The target was the ribonuclease VapC from Actinomycetota.

Target sequence: MGGHEARTTGHARRSRDVTLDRALLDTAVFVYAVGADHPYRDPCRALLDPDALDAYGGEASVQAIQELLHQRTRRTSDRRAAADTALAMAELCPLHDLTTADLRRGLRLFQQHASLNGRDALHAATALNRGIPTIISPDPDLDHIDGLQRVDPIAAARMLHEP

Starting minibinder sequence: MSKEKTEKEIRAERLVALLREQAEGMEKENPKKSKALLELLDLYPAIKASGESSSEFFAVLQGLDFDATEEAFEALEKLKKKYKGR

Computed backbone of the complex, before any changes:
Amino acid sequence: MGGHEARTTGHARRSRDVTLDRALLDTAVFVYAVGADHPYRDPCRALLDPDALDAYGGEASVQAIQELLHQRTRRTSDRRAAADTALAMAELCPLHDLTTADLRRGLRLFQQHASLNGRDALHAATALNRGIPTIISPDPDLDHIDGLQRVDPIAAARMLHEP
Amino acid sequence: MSKEKTEKEIRAERLVALLREQAEGMEKENPKKSKALLELLDLYPAIKASGESSSEFFAVLQGLDFDATEEAFEALEKLKKKYKGR
Repeated sequence: MGGHEARTTGHARRSRDVTLDRALLDTAVFVYAVGADHPYRDPCRALLDPDALDAYGGEASVQAIQELLHQRTRRTSDRRAAADTALAMAELCPLHDLTTADLRRGLRLFQQHASLNGRDALHAATALNRGIPTIISPDPDLDHIDGLQRVDPIAAARMLHEP
Repeated sequence: MSKEKTEKEIRAERLVALLREQAEGMEKENPKKSKALLELLDLYPAIKASGESSSEFFAVLQGLDFDATEEAFEALEKLKKKYKGR
């Protein structure tokens, strides 16, 4: 049930059909999907549909799941519910370990990009080290990293509904 | 091919099993939510066997698990009618 304006503006040329060809999901996608009413909630829920994940090649890191656990614990003060949610989300898509190589690259990205926080630098490094070309994130601070294209969750969800 | 499960199928089966365990574990603290989730999860074999998209199933799951609103419970009842007896 989209019903929103089109957002298909190409850089050099439109690259594809289901259009996301492997994408790393930022922690925010999980947080919005399980959270309170918000403009990003329904788009992020759509992105986490197992059929959608398979179609666009959605992947995540153990870092994203750890961050989700932390956020849910602080938000709800319910350790069992927080862990239950994190465990369920960890089963949705391929999940990457966080390696020393990811850390080293993330630290250099952090040094190179003044507005990029440490957590996002590690997410970007995880994607770059695995040749994943796209990160789905609402944070425009990820927009200027060589080799990585950020797609907003609303835009990404809209791509799921375009034939 | 038909004998081998895809990674997608394996993950979906693990998720359903995990959610069932979680729903059973919340019975005393939230019996209404527990019952609704178990009823929804009981539909999964029929949905899988139907060959139809499971997107509606997962949308109802998200609504029950995270929102627990009257709308989510109504959506469950509609889905039960659709797959009952399969």

All structures and binding outcomes described here were computed, and none was measured experimentally.

## Design 1: K8M and L18Y

Both mutations lay in helix 1 of the binder. K8 had formed a salt bridge with target D51 and rested against D54, while L18 had contacted target L87 and A88. The pair was predicted to impair binding severely, and the starting design remained the incumbent. No reliable pose emerged. Methionine gave up a charge suited to an acidic patch, and tyrosine may have been too bulky for the leucine's site, but the two effects could not be separated.

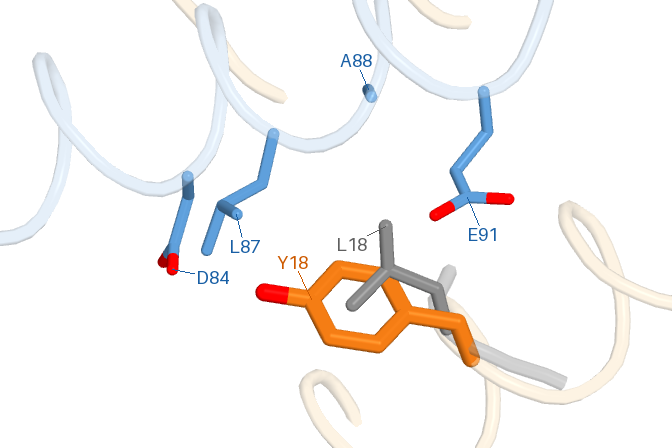
L18Y beside target D84, L87, A88 and E91, with the old side chain gray, the new one orange and target residues blue. Dashes in these pictures mark polar contacts in a single prediction; the text counts only contacts that most of the models share.

## Design 2: S54E and D67A

Binder S54, in a loop, had only grazed target D51, whereas D67 in helix 3 had formed salt bridges with target R41 and R45. This design ranked lower than the incumbent and could not be placed with confidence. Alanine may have left the arginines without a useful partner, or the new glutamate may have been repelled by target D51.

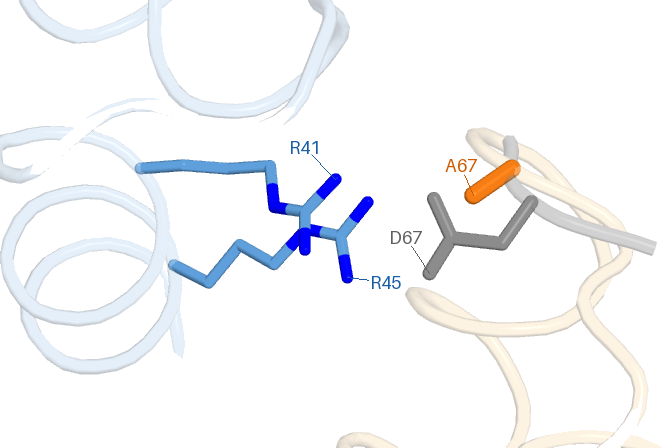
D67A beside target R41 and R45.

## Design 3: R11I, Q62E and G63E

In helix 1, binder R11 had lain against target C93 and P94. In helix 3, Q62 had contacted target R45, and G63 had no consistent partner. Computed binding went down sharply, leaving no dependable pose. Isoleucine may have lacked the arginine's reach. Added acids might have seemed well suited to the neighborhood of target R45, but any benefit was not apparent in this combination.

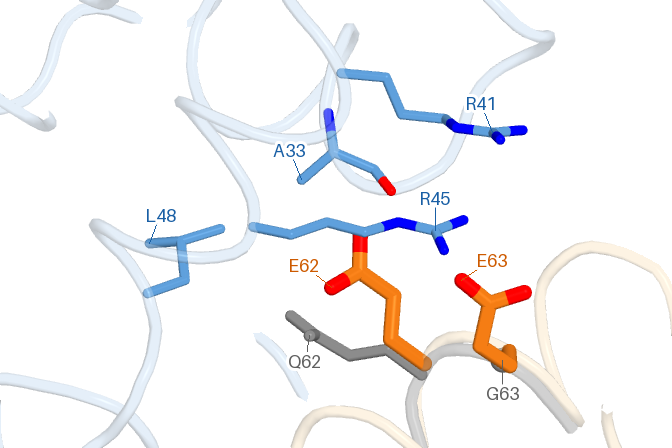
Q62E and G63E, overlaid on the earlier pose, with target A33, R41, R45 and L48.

## Design 4: F58W and D67E

These mutations lengthened or enlarged side chains in binder helix 3, where F58 had rested on target P50 and D67 had paired with target R41 and R45. The design ranked far lower, and its placement was uncertain. Since both mutations preserved chemical character, geometry was the likelier problem: the larger ring or the repositioned carboxylate may have fitted poorly.

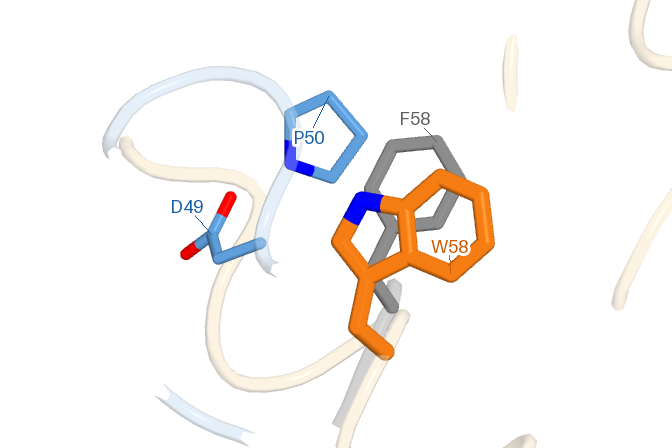
F58W, overlaid on the earlier pose, with target D49 and P50.

## Design 5: Q22N and S55R

Binder Q22, in helix 1, had lain against target D84 and hydrogen-bonded to its backbone. S55, in helix 3, had hydrogen-bonded to target D49. The mutations were predicted to impair binding greatly, and no trustworthy pose was found. Asparagine may have been too short to reach the backbone. Arginine offered a complementary charge for target D49, but may have been too large to replace a serine.

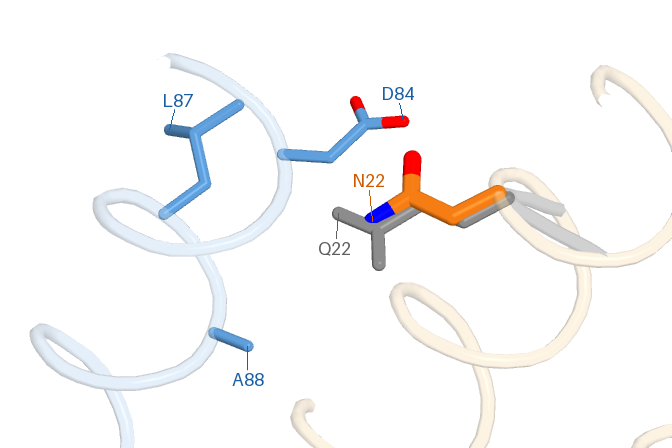
Q22N, overlaid on the earlier pose, with target D84, L87 and A88.

## Design 6: D65Y and D67W

Two aspartates in binder helix 3 became aromatic. D65 had made no regular contact with the target, while D67 had held the salt bridges to target R41 and R45. Computed binding went up substantially, and this design became the incumbent, carrying both mutations forward.

The binder shifted on the target. Y65 hydrogen-bonded to the backbone of target D84 and lay against A88, while W67 covered target A33, V34 and R45. Binder Q62 now reached the backbone of target L48 and touched P50 and L92. In exchange, binder K8 lost its salt bridge to target D51, and S53 and S55 lost their hydrogen bonds to target D51 and D49. Tyrosine plausibly helped by giving an idle position both a ring for packing and a hydroxyl for bonding, although this design could not apportion the credit.

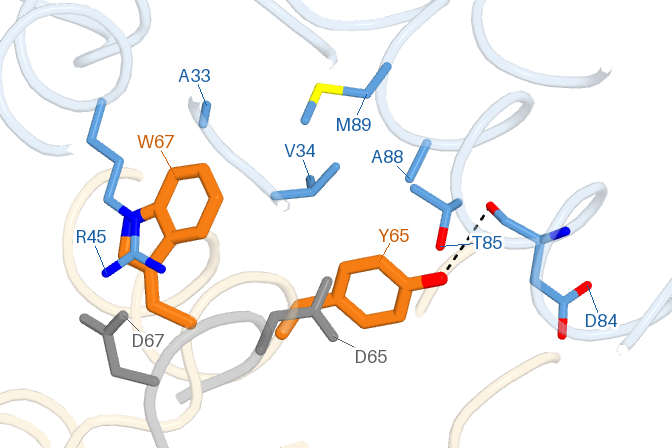
D67W and D65Y, with the old binder overlaid on the new pose, beside target A33, V34, R45, D84, T85, A88 and M89.

## Design 7: L19Y and G25A

In binder helix 1, L19 had just brushed target A88, and the backbone of G25 had hydrogen-bonded to target R80. The design ranked well below the incumbent. Y19 settled against target A88, but A25 kept no stable contact, and binder Q62 and F66 both left target L92. The added bulk may have displaced neighboring contacts worth more than those it created.

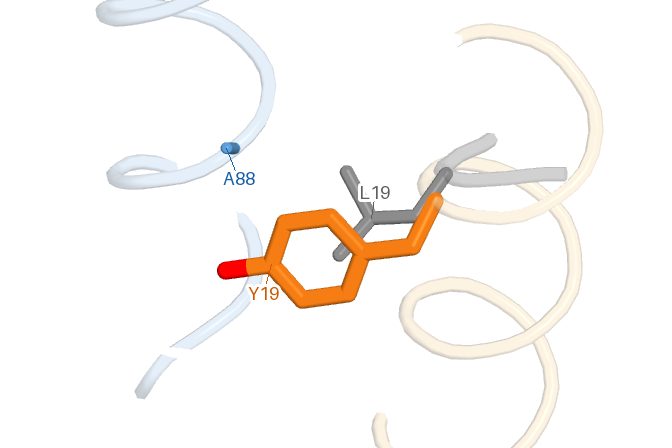
L19Y beside target A88.

## Design 8: S55T, W67D and A72S

Binder S55 now only skimmed target D51, W67 covered target A33, V34 and R45, and A72 in helix 4 had no regular partner. Computed binding was essentially unchanged, so the incumbent stayed. T55 hydrogen-bonded to target D49, D67 formed a salt bridge with target R45, and S72 remained uninvolved. Binder K8 switched its salt bridge from target D54 to D51. Because tryptophan could be given up here with little net cost, Y65 appeared the likelier source of the earlier gain, though the accompanying changes left room for doubt.

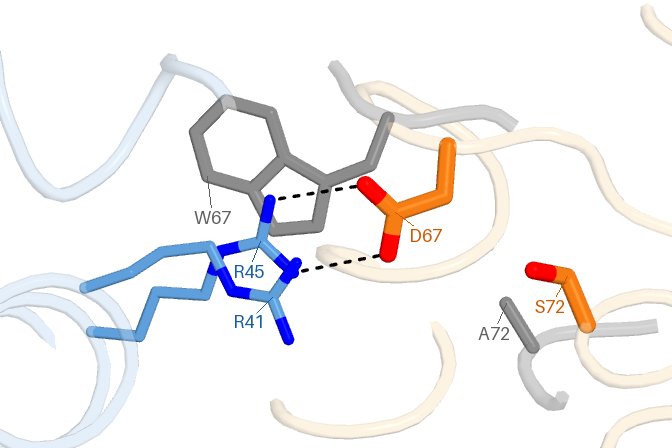
W67D and A72S, with the old binder overlaid on the new pose, near target R41 and R45.

## Design 9: R11T, Q22V and G25D

Along helix 1, binder R11 had contacted target C93 and P94, Q22 had bonded to the backbone of target D84, and G25 had bonded to target R80. The combination was predicted to impair binding markedly. T11 scarcely reached target E91, V22 touched D84 without a hydrogen bond, and D25 found no lasting partner despite the nearby arginine. New contacts from binder Y65 and F66 to target T85 apparently could not offset these losses.

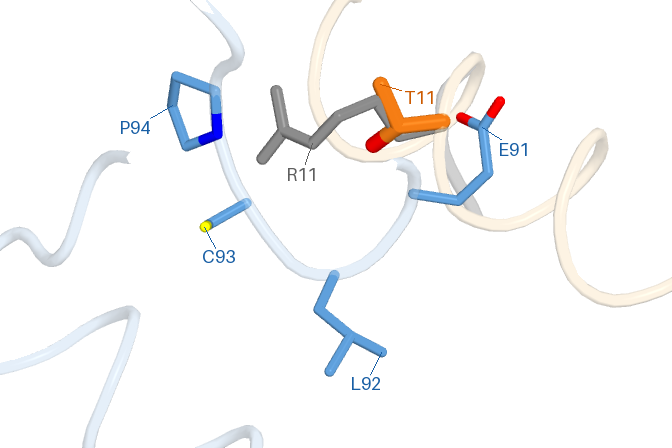
R11T with target E91, L92, C93 and P94.

## Design 10: R11Q, R14E and L18F

Binder R11 had rested on target C93 and P94, R14 had formed a salt bridge with target E91, and L18 had contacted target L87 and A88. Computed binding fell steeply, and no credible pose remained. The charge reversal was an obvious suspect, since E14 would face another glutamate, but the shorter Q11 and bulkier F18 could also have contributed.

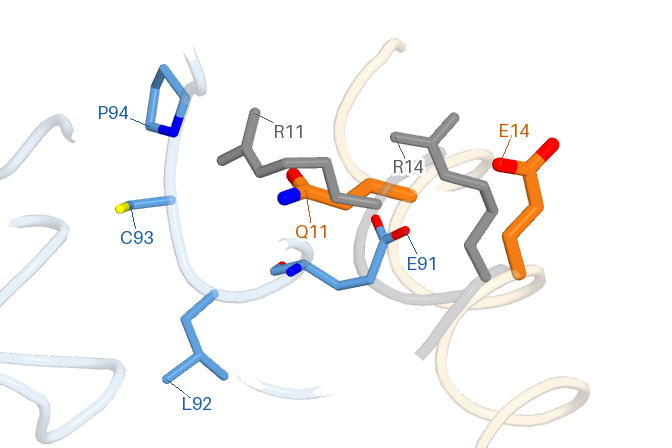
R11Q and R14E, overlaid on the earlier pose, with target E91, L92, C93 and P94.

## Design 11: R11T and W67Y

The replaced binder residues were R11, against target C93 and P94, and W67, against target A33, V34 and R45. This design ranked much lower. T11 contacted target L92 instead, while Y67 retained A33 and R45 but left V34, which binder F66 picked up. As in design 9, threonine failed to reach target C93 and P94, suggesting that length mattered at position 11. A cost from Y67 could not be excluded.

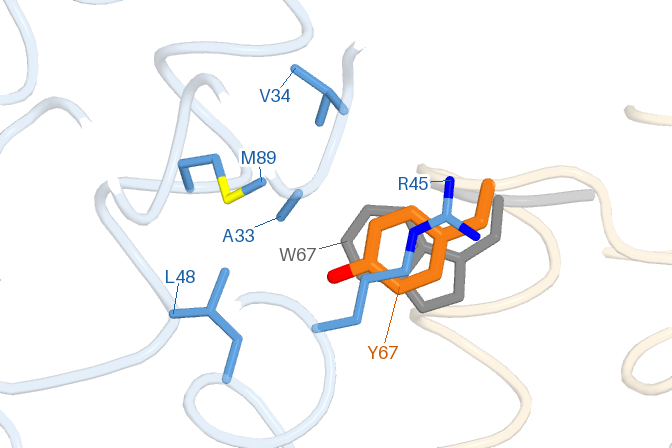
W67Y with target A33, V34, R45, L48 and M89.

## Design 12: L15V, L18F and E29M

In helix 1, binder L15 had contacted target A88 and E91, L18 had contacted L87 and A88, and E29 had formed a salt bridge with target R80. The mutations were predicted to impair binding heavily, and the pose became unreliable. Shrinking one leucine while enlarging the next may have spoiled their shared fit around target A88, and methionine could not preserve the charge pair.

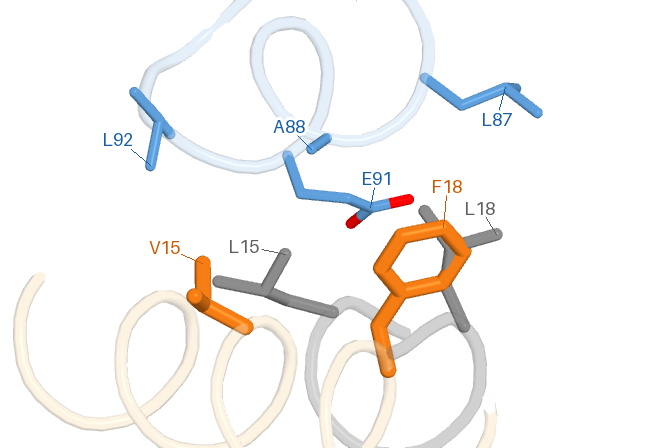
L18F and L15V with target L87, A88, E91 and L92.

## Design 13: L19I, Q62M and W67D

Binder L19 had lightly touched target A88. Q62 had bonded to the backbone of target L48 and contacted P50 and L92, while W67 had covered target A33, V34 and R45. The design ranked higher and became the incumbent, with all three mutations retained.

I19 made no consistent target contact. M62 lay against target A33 and R45, and the restored D67 paired with both R41 and R45. Binder K8 and S53 regained their bonds to target D51, although Y65 and F66 left target A88. A return to aspartate had brought no net gain in design 8, so methionine may have helped by taking over some of the tryptophan's nonpolar contacts while D67 supplied the charge. No design tested that division of labor directly.

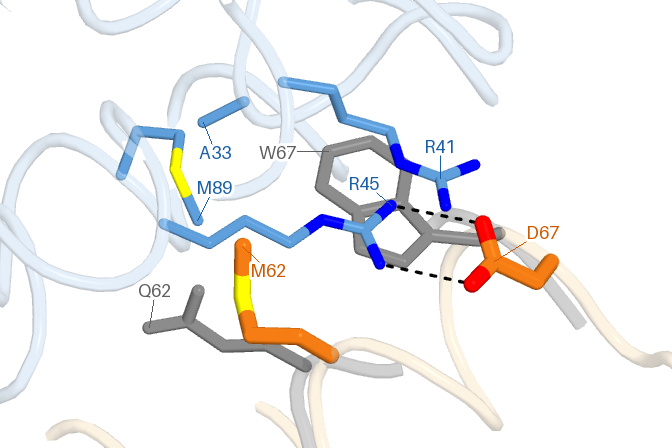
Q62M and W67D, with the old binder overlaid on the new pose, beside target A33, R41, R45 and M89.

## Design 14: S55T and V60T

In helix 3, binder S55 was again hydrogen-bonded to target D49, while V60 had no regular partner. The design ranked about level with the incumbent, which was kept. T55 preserved the hydrogen bond and added packing against D49, T60 stayed uninvolved, and binder M62 reached target M89. As in design 8, a small hydroxyl-bearing side chain seemed sufficient at position 55.

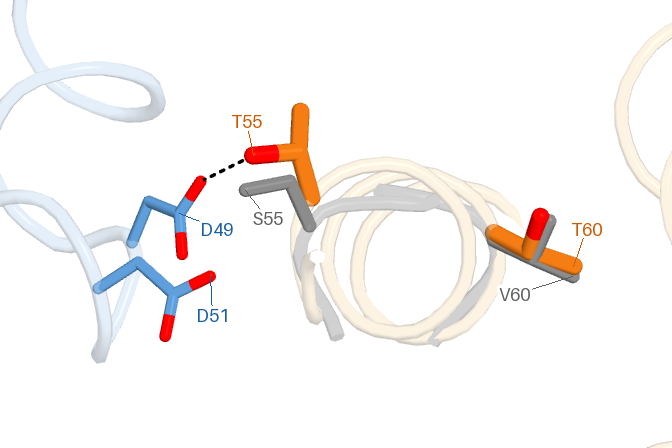
S55T and V60T near target D49 and D51.

## Design 15: L15I, L18F and Q22N

Binder L15 had contacted target A88 and E91, L18 had contacted L87 and A88, and Q22 had bonded to the backbone of target D84. Computed binding went down by a wide margin. I15 kept only A88, F18 spread onto E91, and N22 lost the hydrogen bond. Binder R11 also left target C93, and S53 lost its bond to target D51. The altered shapes probably disturbed the seating of helix 1, despite the wider reach of phenylalanine.

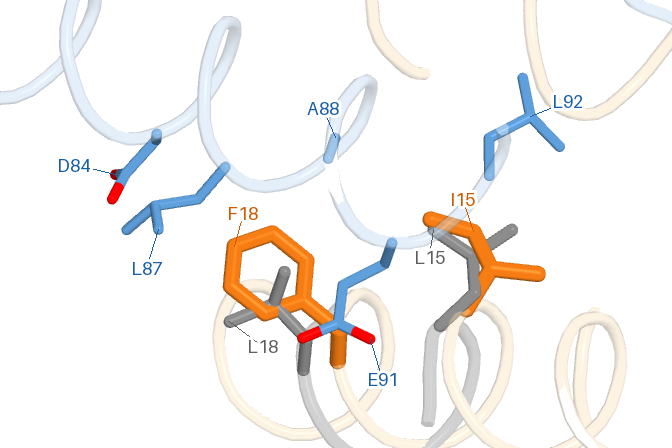
L18F and L15I with target D84, L87, A88, E91 and L92.

## What the predictions favored

Design 13 was the best overall. It ranked far above the start, had a confidently modelled interface, and differed from the starting sequence by L19I, Q62M and D65Y.

Final sequence: MSKEKTEKEIRAERLVALIREQAEGMEKENPKKSKALLELLDLYPAIKASGESSSEFFAVLMGLYFDATEEAFEALEKLKKKYKGR

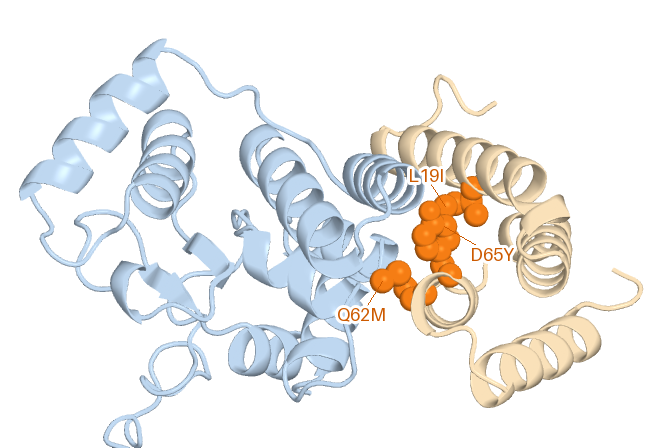
The final complex, with the target pale blue, the binder pale orange and side chains that differ from the start as orange spheres.

In helix 1, the predictions favored positive charges at binder K8 and R14, opposite target D51 and E91, and the long R11 against target C93 and P94. They favored leucines at 15 and 18 around target A88, and a glutamine at 22 long enough to reach the backbone of target D84. Binder S53 and S54 bonded to target D51, while serine or threonine at 55 served target D49.

In helix 3, the favored arrangement placed binder F58 against target P50 and L92, M62 against A33 and R45, and F66 against V34, T85 and M89. Tyrosine at 65, bonded to the backbone of target D84, was the likeliest source of the large predicted gain. Position 67 accommodated tryptophan, but the best design paired an aspartate there with target R41 and R45.

Because mutations were always combined, the cautions applied to patterns more than to individual residues. The predictions disfavored designs that removed or reversed the positive charges in helix 1, shortened positions 11 or 22, reshaped L15, replaced G25, or put aromatic rings at 18 or 19.